The target is a head-tail connector protein from Latilactobacillus.

Target sequence: MADERIAEILETVKMNLRIDWKDDDGLIKHKIKRSFKYFETITGATLDFDDDSAELELLLERVRYDWNNALDDFEVNFKREIFALIMTKAVEAEPNGED

Starting nanobody, numbered sequentially along the chain: EVQLVESGGGLVQTGGSLRLSCTASGSLSRFNGMGWYRQVPGTQYELVAGITGIGIIVYEDSVKGRFTISRDNAKNTLYLQMNSLKPEDTGMYYCAGSYRGLEPPSWGQGTQVTVSS

Predicted structure:
């Protein structure tokens, strides 16, 4: 993921968590990069994390769980969304072609 | 590239059991996720059960406790054990999988499950 995009996501994370200080920017960027790697590993895909995408929403939630020392609960609470992300094209595509 | 072939569907009475199989032409370890979907004609596809490469398992609420998803990597086969079957379980059942390095996800041709009263 490009450094520019990480900086944009950092600002979104900070807004969502009500963080207005800079001292933790490095820590938060590290958590963002960990979550980026996590989703690319479990999906086996290069993900764009576009605004309003399901993968961005899940990344932001995982960073929030990580920030709140609750990361152990993330997979349990989001298992359906994680599975849907992995199967995004299967959910959107009909079997063998139509619709 | 990778093919999925379902089998094990059929006609069964309410309360009965069926085991669906989905055999892959490639290694199951290369799937990041696999699942069983079902459709009654004229309706949307619904996820019945899914399993990820990291071991996350999901079930649709109406099948929890009755259906079990599993896999056998040595046989390249995904299973759906369906117990305590009800007429509302009637539908065409599809195996689908997200295979590493291939887009879009693969789908099988489907196997019919019919549950009579």

Every structure and binding effect described here comes from computation, not from measurement.

## Candidate 1: across CDR2 and CDR3

Gly50Ala + Ile56Tyr + Gly97Arg + Glu103Met alters two loops of the starting binder, the initial baseline. Ile56 rests against the target's Glu75, Lys79 and Ile82, while Gly50, Gly97 and Glu103 only graze its Phe83, Met87 and Lys89, respectively. Modeled together, the substitutions appear to impair binding severely. No reliable arrangement of the complex emerges. Added bulk may crowd the interface, but no single substitution can be blamed.

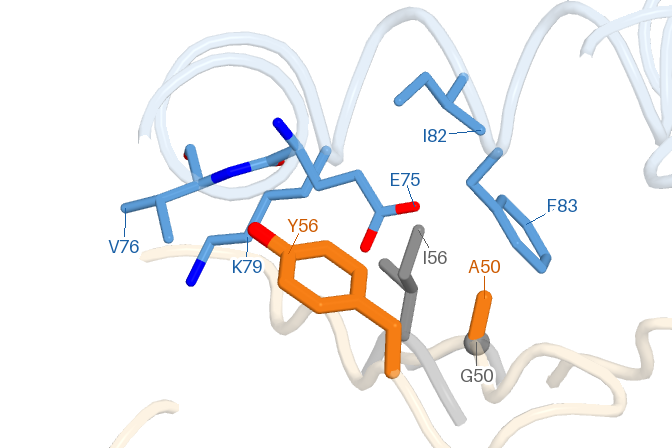
Ile56Tyr and Gly50Ala overlaid on the baseline pose, with old side chains gray, new ones orange, and target Glu75, Lys79, Ile82 and Phe83 blue. These views use one predicted model apiece and draw its polar contacts as dashes; the discussion ignores those that don't recur across predictions.

## Candidate 2: positions 51 and 100

In Ile51Val + Arg100Tyr, the outgoing CDR2 isoleucine brushes target Phe83, and the CDR3 arginine has no consistent partner. Predicted affinity stays about the same. Val51 still brushes that ring and Tyr100 finds no partner either, suggesting that neither position contributes much in this pose. The baseline is unchanged.

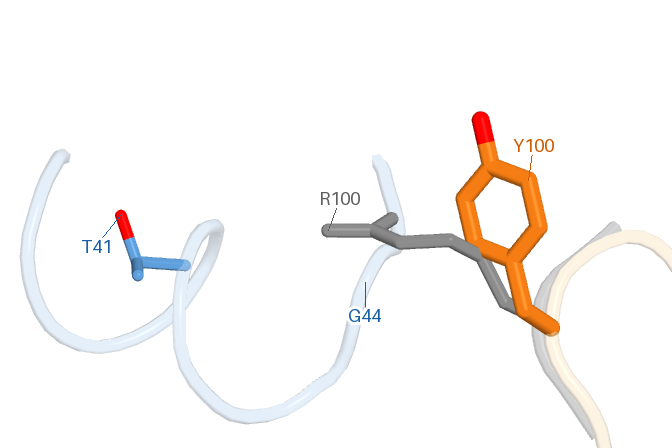
Arg100Tyr, shown with target Thr41 and Gly44.

## Candidate 3: position 35

Gly35Tyr replaces a CDR1 glycine in faint contact with target Phe83 and Met87. Owing to this substitution, the predicted complex weakens sharply, and it is discarded. The binder has no dependable placement. A glycine with little contact can look like room to fill, but the target helix probably lies too close here to admit an aromatic ring.

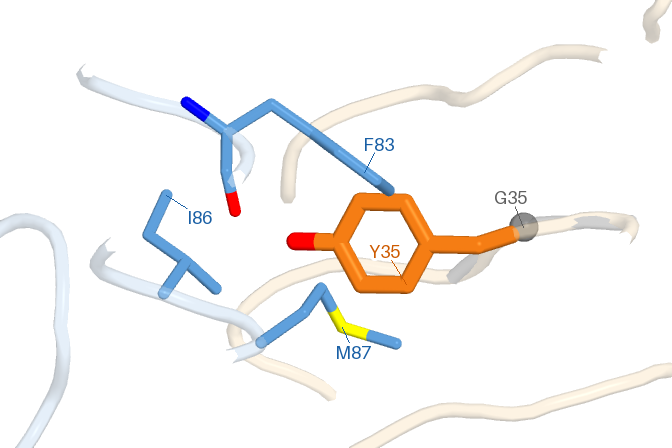
Gly35Tyr overlaid on the baseline pose, with target Phe83, Ile86 and Met87.

## Candidate 4: position 105

Pro105Leu changes a CDR3 proline that leans on target Lys89 and Ala90. This candidate is predicted to bind more tightly than the baseline, and replaces it.

Leu105 nestles against target Met87, Ala90 and Val91 and forms a backbone-to-backbone hydrogen bond with Ala90. Elsewhere, binder Glu103 gains contact with target Lys89, while binder Trp107 loses Ala90. Leucine plausibly helps twice: its longer side chain reaches a nonpolar patch, and its backbone has the amide hydrogen that proline lacks.

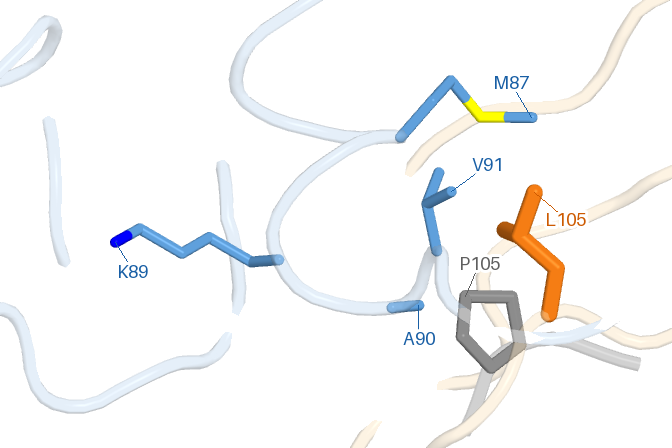
Pro105Leu, shown with target Met87, Lys89, Ala90 and Val91.

## Candidate 5: across the three loops

Next comes Asn32Tyr + Ile54Gly + Ile56Leu + Ser98Leu. Asn32 touches target Ile42 and Thr43 and hydrogen-bonds to the Ile42 backbone. Ile54 also meets Ile42, Ile56 covers target Glu75, Lys79 and Ile82, and Ser98 skims target Ile86 and Met87.

This form of the binder is expected to grip far less tightly and is dropped. With no trustworthy pose, the cause is uncertain. Removing the nonpolar side chain at 54 could matter, as could enlarging 32 or 98.

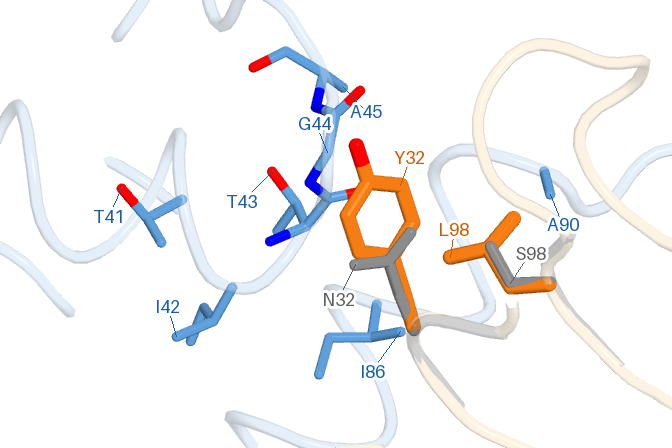
Asn32Tyr and Ser98Leu overlaid on the baseline pose, with target Thr41 to Ala45, Ile86 and Ala90.

## Candidate 6: positions 33 and 54

Gly33Asp + Ile54Tyr replaces a CDR1 glycine that grazes target Ile86 and Met87, and the isoleucine lying against target Ile42. In the model, the pair appears to impair binding greatly, so the baseline stands. The complex has no well-defined geometry. Aspartate would bring charge to a nonpolar surface and tyrosine might be too large, but their effects cannot be separated.

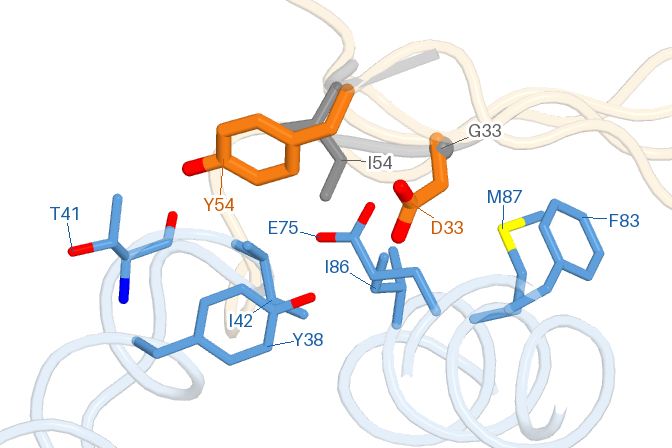
Ile54Tyr and Gly33Asp overlaid on the baseline pose, with target Tyr38, Ile42, Phe83, Ile86 and Met87.

## Candidate 7: positions 102 and 103

Leu102Ser + Glu103Ser shortens two CDR3 side chains. Leu102 has marginal contact with target Ala90, and Glu103 lies along Lys89 and Ala90. Predicted affinity is essentially unchanged, and the baseline is retained.

Ser102 has no steady partner, and Ser103 merely brushes target Ala90 and Glu94. Binder Asn32 shifts its hydrogen bond from the target's Ile42 backbone to that of Thr43, and binder Trp107 leaves Glu94. The two original side chains seem dispensable.

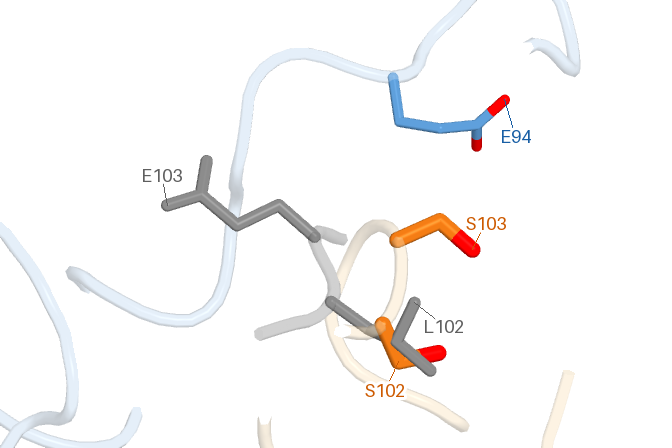
Glu103Ser and Leu102Ser, with the baseline overlaid on the new pose, near target Glu94.

## Candidate 8: position 33

Gly33Leu acts alone on the glycine beside target Ile86 and Met87. With it, the modeled complex weakens drastically, and the substitution is rejected. No convincing pose results. Leucine suits these neighbors chemically, yet it fares like the aspartate-containing candidate, which points to lack of space or a backbone shape that needs glycine.

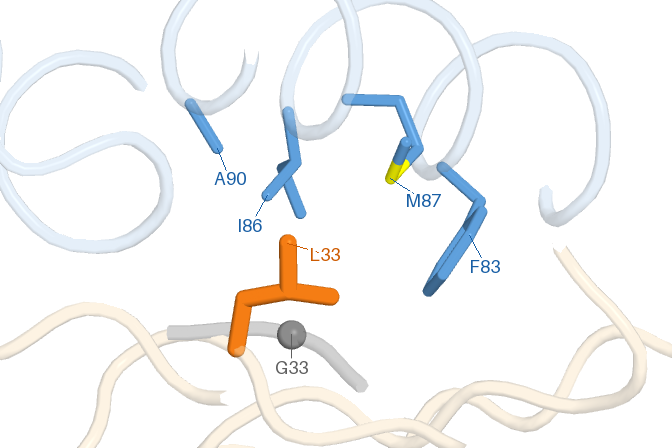
Gly33Leu, shown with target Phe83, Ile86, Met87 and Ala90.

## Candidate 9: positions 32, 56, 102 and 104

In Asn32Thr + Ile56Leu + Leu102Ser + Pro104Gly, the outgoing Asn32 touches target Ile42 and Thr43 and bonds to the Ile42 backbone. Ile56 lies over target Glu75, Lys79 and Ile82, Leu102 skims Ala90, and Pro104 meets Ala93. The prediction is for tighter binding, and all four substitutions enter the baseline.

Thr32 keeps only the Thr43 contact, Leu56 inherits isoleucine's partners, Ser102 has none, and Gly104 grazes Ala90. Binder Glu103 loses target Lys89, but the backbone of binder Ile57 gains a hydrogen bond to target Lys79. A better-seated CDR2 may explain the gain, though no substitution can claim it individually.

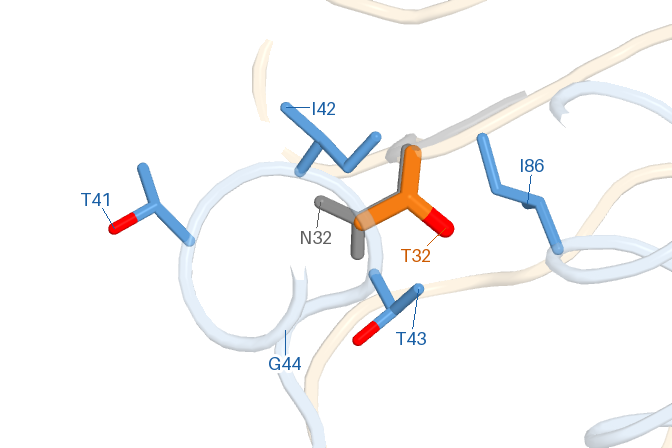
Asn32Thr, shown with target Thr41 to Gly44 and Ile86.

## Candidate 10: position 50

Gly50Asp replaces the CDR2 glycine at the edge of target Phe83. The aspartate form is predicted to grip much less tightly and is set aside. It yields no credible pose. Burying a carboxylate against a nonpolar ring is costly, although the earlier loss with an alanine-containing candidate leaves open that any side chain is too much here.

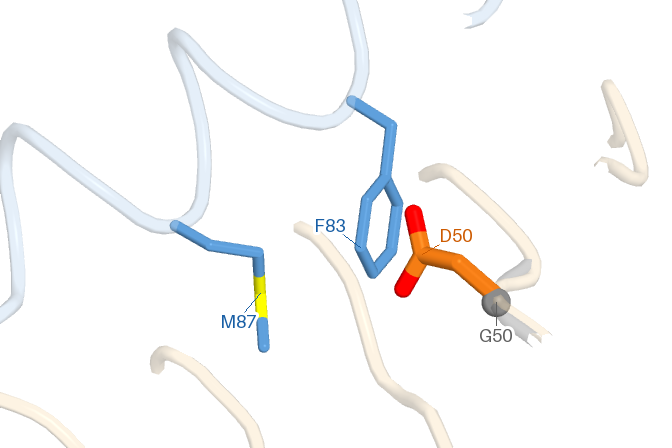
Gly50Asp overlaid on the baseline pose, with target Phe83 and Met87.

## Candidate 11: across CDR1 and CDR2

Thr32Gln + Thr52Tyr + Leu56Asn + Tyr59Gln alters four contacting residues. Thr32 meets target Thr43, Thr52 meets Phe83 and Ile86, Leu56 covers Glu75, Lys79 and Ile82, and the Tyr59 backbone hydrogen-bonds to target Arg80. As modeled, the set appears to impair binding, and it is not kept.

Gln32 adds target Gly44, and Gln59 preserves the backbone bond. Tyr52 spreads onto target Ile42, Glu75, Lys79 and Ile82, and both it and Asn56 hydrogen-bond to Glu75. However, Asn56 loses Lys79 and Ile82, and binder Ile54 loses Ile42. The new polar bonds, which compete with water, may not repay the lost nonpolar fit.

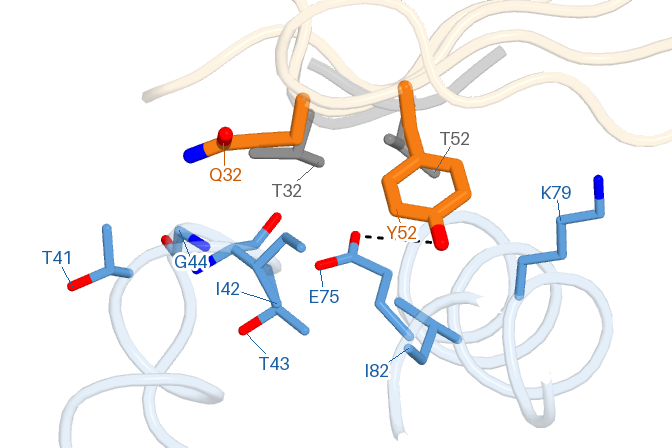
Thr52Tyr and Thr32Gln, shown with target Thr41 to Gly44, Glu75, Lys79 and Ile82.

## Candidate 12: positions 50, 58, 97 and 105

In Gly50Gln + Val58Lys + Gly97Ala + Leu105Phe, the original glycines graze target Phe83 and Met87, respectively. Val58 sits against target Lys79, Arg80 and Phe83, and Leu105 against Met87. Predicted affinity falls steeply, leaving the baseline in place. No pose can be assigned with confidence. Lys58 would face two positive charges and both glycine sites gain bulk, so several causes are plausible.

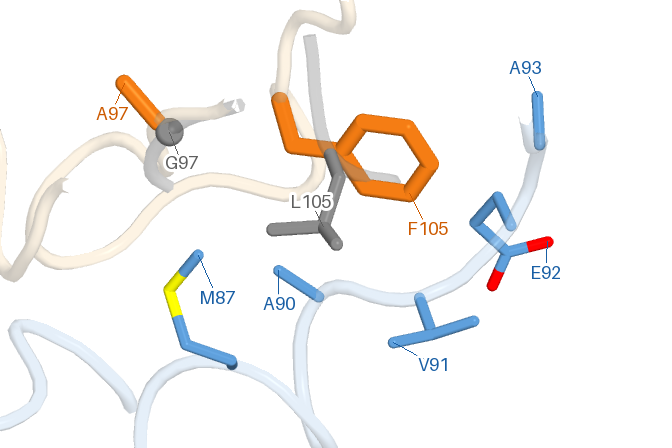
Leu105Phe and Gly97Ala overlaid on the baseline pose, with target Met87 and Ala90 to Ala93.

## Candidate 13: position 56

Leu56Thr changes only the leucine spanning target Glu75, Lys79 and Ile82. Owing to this exchange, the predicted complex weakens, and leucine stays. Thr56 reaches only Lys79, and binder Ile57 loses its backbone bond to that residue. Threonine is probably too short and polar to cover Ile82 and the hydrocarbon stems of the charged residues, in keeping with the asparagine-containing candidate.

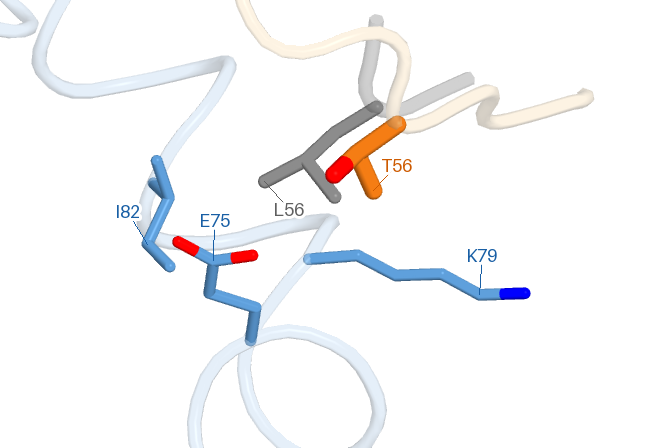
Leu56Thr, shown with target Glu75, Lys79 and Ile82.

## Candidate 14: position 98

Ser98His enlarges a CDR3 residue in light contact with target Ile86, Met87 and Ala90. Its predicted binding is probably indistinguishable from that of the baseline, which is retained. His98 rests on Ala90 and hydrogen-bonds to the backbone of target Thr43. The ring fits, but its contacts may only offset the cost of shedding water.

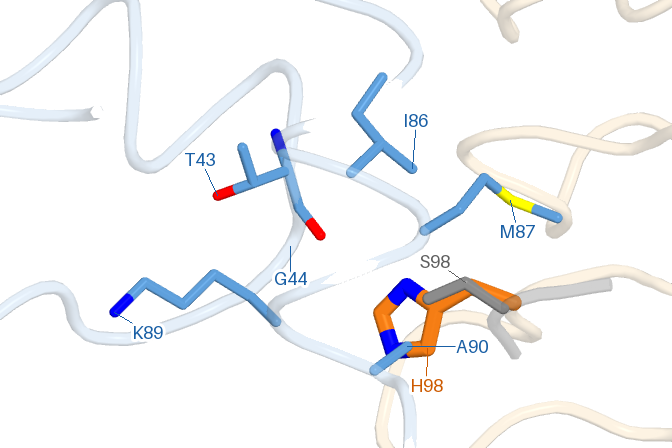
Ser98His, shown with target Thr43, Gly44, Ile86, Met87, Lys89 and Ala90.

## Candidate 15: position 103

Glu103Ser removes a charge from a residue that now only skims target Glu92. The serine form is expected to grip about as tightly and is not adopted. Ser103 brushes target Ala90, Ala93 and Pro95. As in the earlier serine pair, this position seems peripheral.

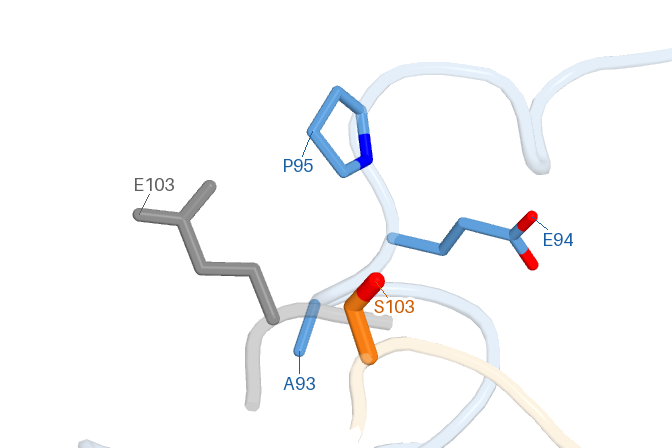
Glu103Ser, shown with target Ala93, Glu94 and Pro95.

## Candidate 16: positions 56 and 57

Leu56Phe + Ile57Leu changes the leucine over target Glu75, Lys79 and Ile82, and the neighbor whose backbone bonds to Lys79. The modeled pair appears to impair binding markedly and is discarded. Phe56 keeps the same partners and Leu57 the same bond, so the contacts do not explain the loss. A rigid ring may fit poorly, but Leu57 could also be responsible.

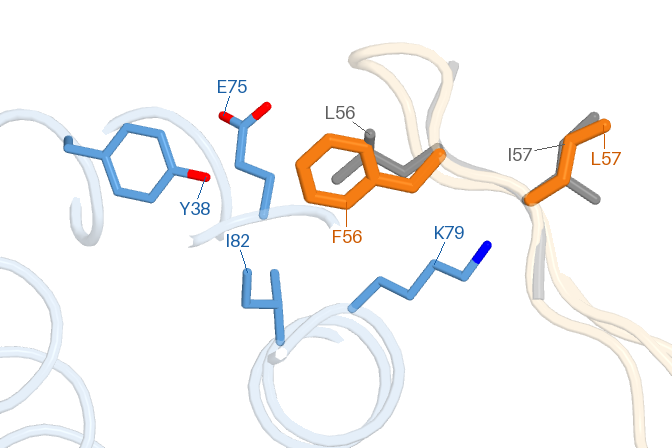
Leu56Phe and Ile57Leu, with the baseline overlaid on the new pose, beside target Tyr38, Glu75, Lys79 and Ile82.

## Candidate 17: positions 98 and 103

Ser98His + Glu103Ser combines two substitutions already tried separately. In the baseline, Ser98 grazes target Ile86, Met87 and Ala90, and Glu103 grazes Glu92. Predicted affinity goes up, and both are carried forward.

His98 now lies against target Val91, rather than Thr43 and Ala90, and Ser103 lightly touches Val91 too. Since neither helps alone, the benefit seems to depend on the pairing, perhaps because the smaller Ser103 lets CDR3 settle differently.

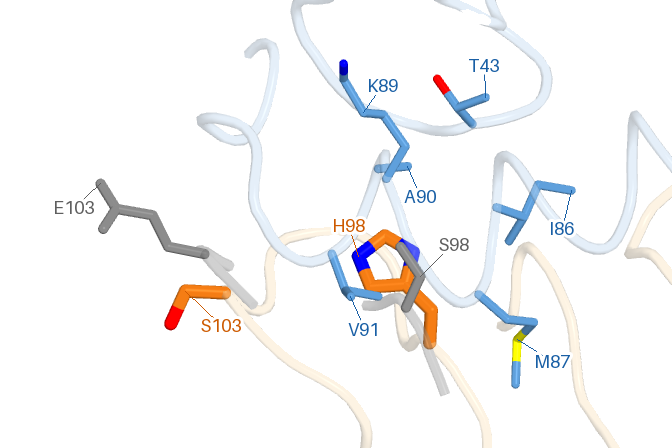
Ser98His and Glu103Ser, shown with target Thr43, Ile86, Met87 and Lys89 to Val91.

## What the predictions favor

Candidate 17 is the best design overall, with a confidently modeled interface and far better predicted binding than the start. It carries Asn32Thr + Ile56Leu + Ser98His + Leu102Ser + Glu103Ser + Pro104Gly + Pro105Leu.

Final sequence: EVQLVESGGGLVQTGGSLRLSCTASGSLSRFTGMGWYRQVPGTQYELVAGITGIGLIVYEDSVKGRFTISRDNAKNTLYLQMNSLKPEDTGMYYCAGHYRGSSGLSWGQGTQVTVSS

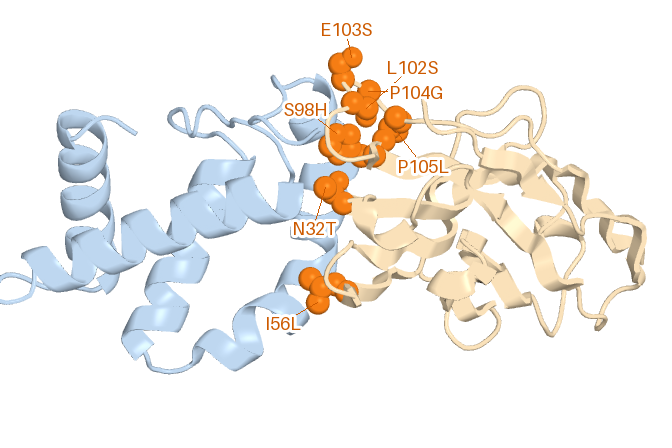
The whole final complex, with the target pale blue, the binder pale orange, and side chains that differ from the start as orange spheres.

The predictions favor close nonpolar coverage of the target's helical face. Binder Leu47, Thr52 and Val58 surround target Phe83, with Thr52 also meeting Ile86. Binder Tyr37 and Leu105 cover Met87, and Leu105 and His98 meet Val91. Binder Ile54 and Thr32 rest on target Ile42 and Thr43. The clearest preferences are leucine over proline at 105 and a medium-sized aliphatic side chain at 56. Histidine at 98 is favored when paired with serine at 103.

Polar contacts complete the interface. The backbones of binder Ile57 and Tyr59 bond to target Lys79 and Arg80, binder Asp61 forms a salt bridge with Arg80, and binder Arg100 now bonds to the target's Thr41 backbone and touches Glu98.

The predictions argue for keeping the binder's glycines at 33, 35 and 50 and, on less direct evidence, 97. They disfavor short polar residues at 56 and, less certainly, aromatic rings there or a positive charge at 58.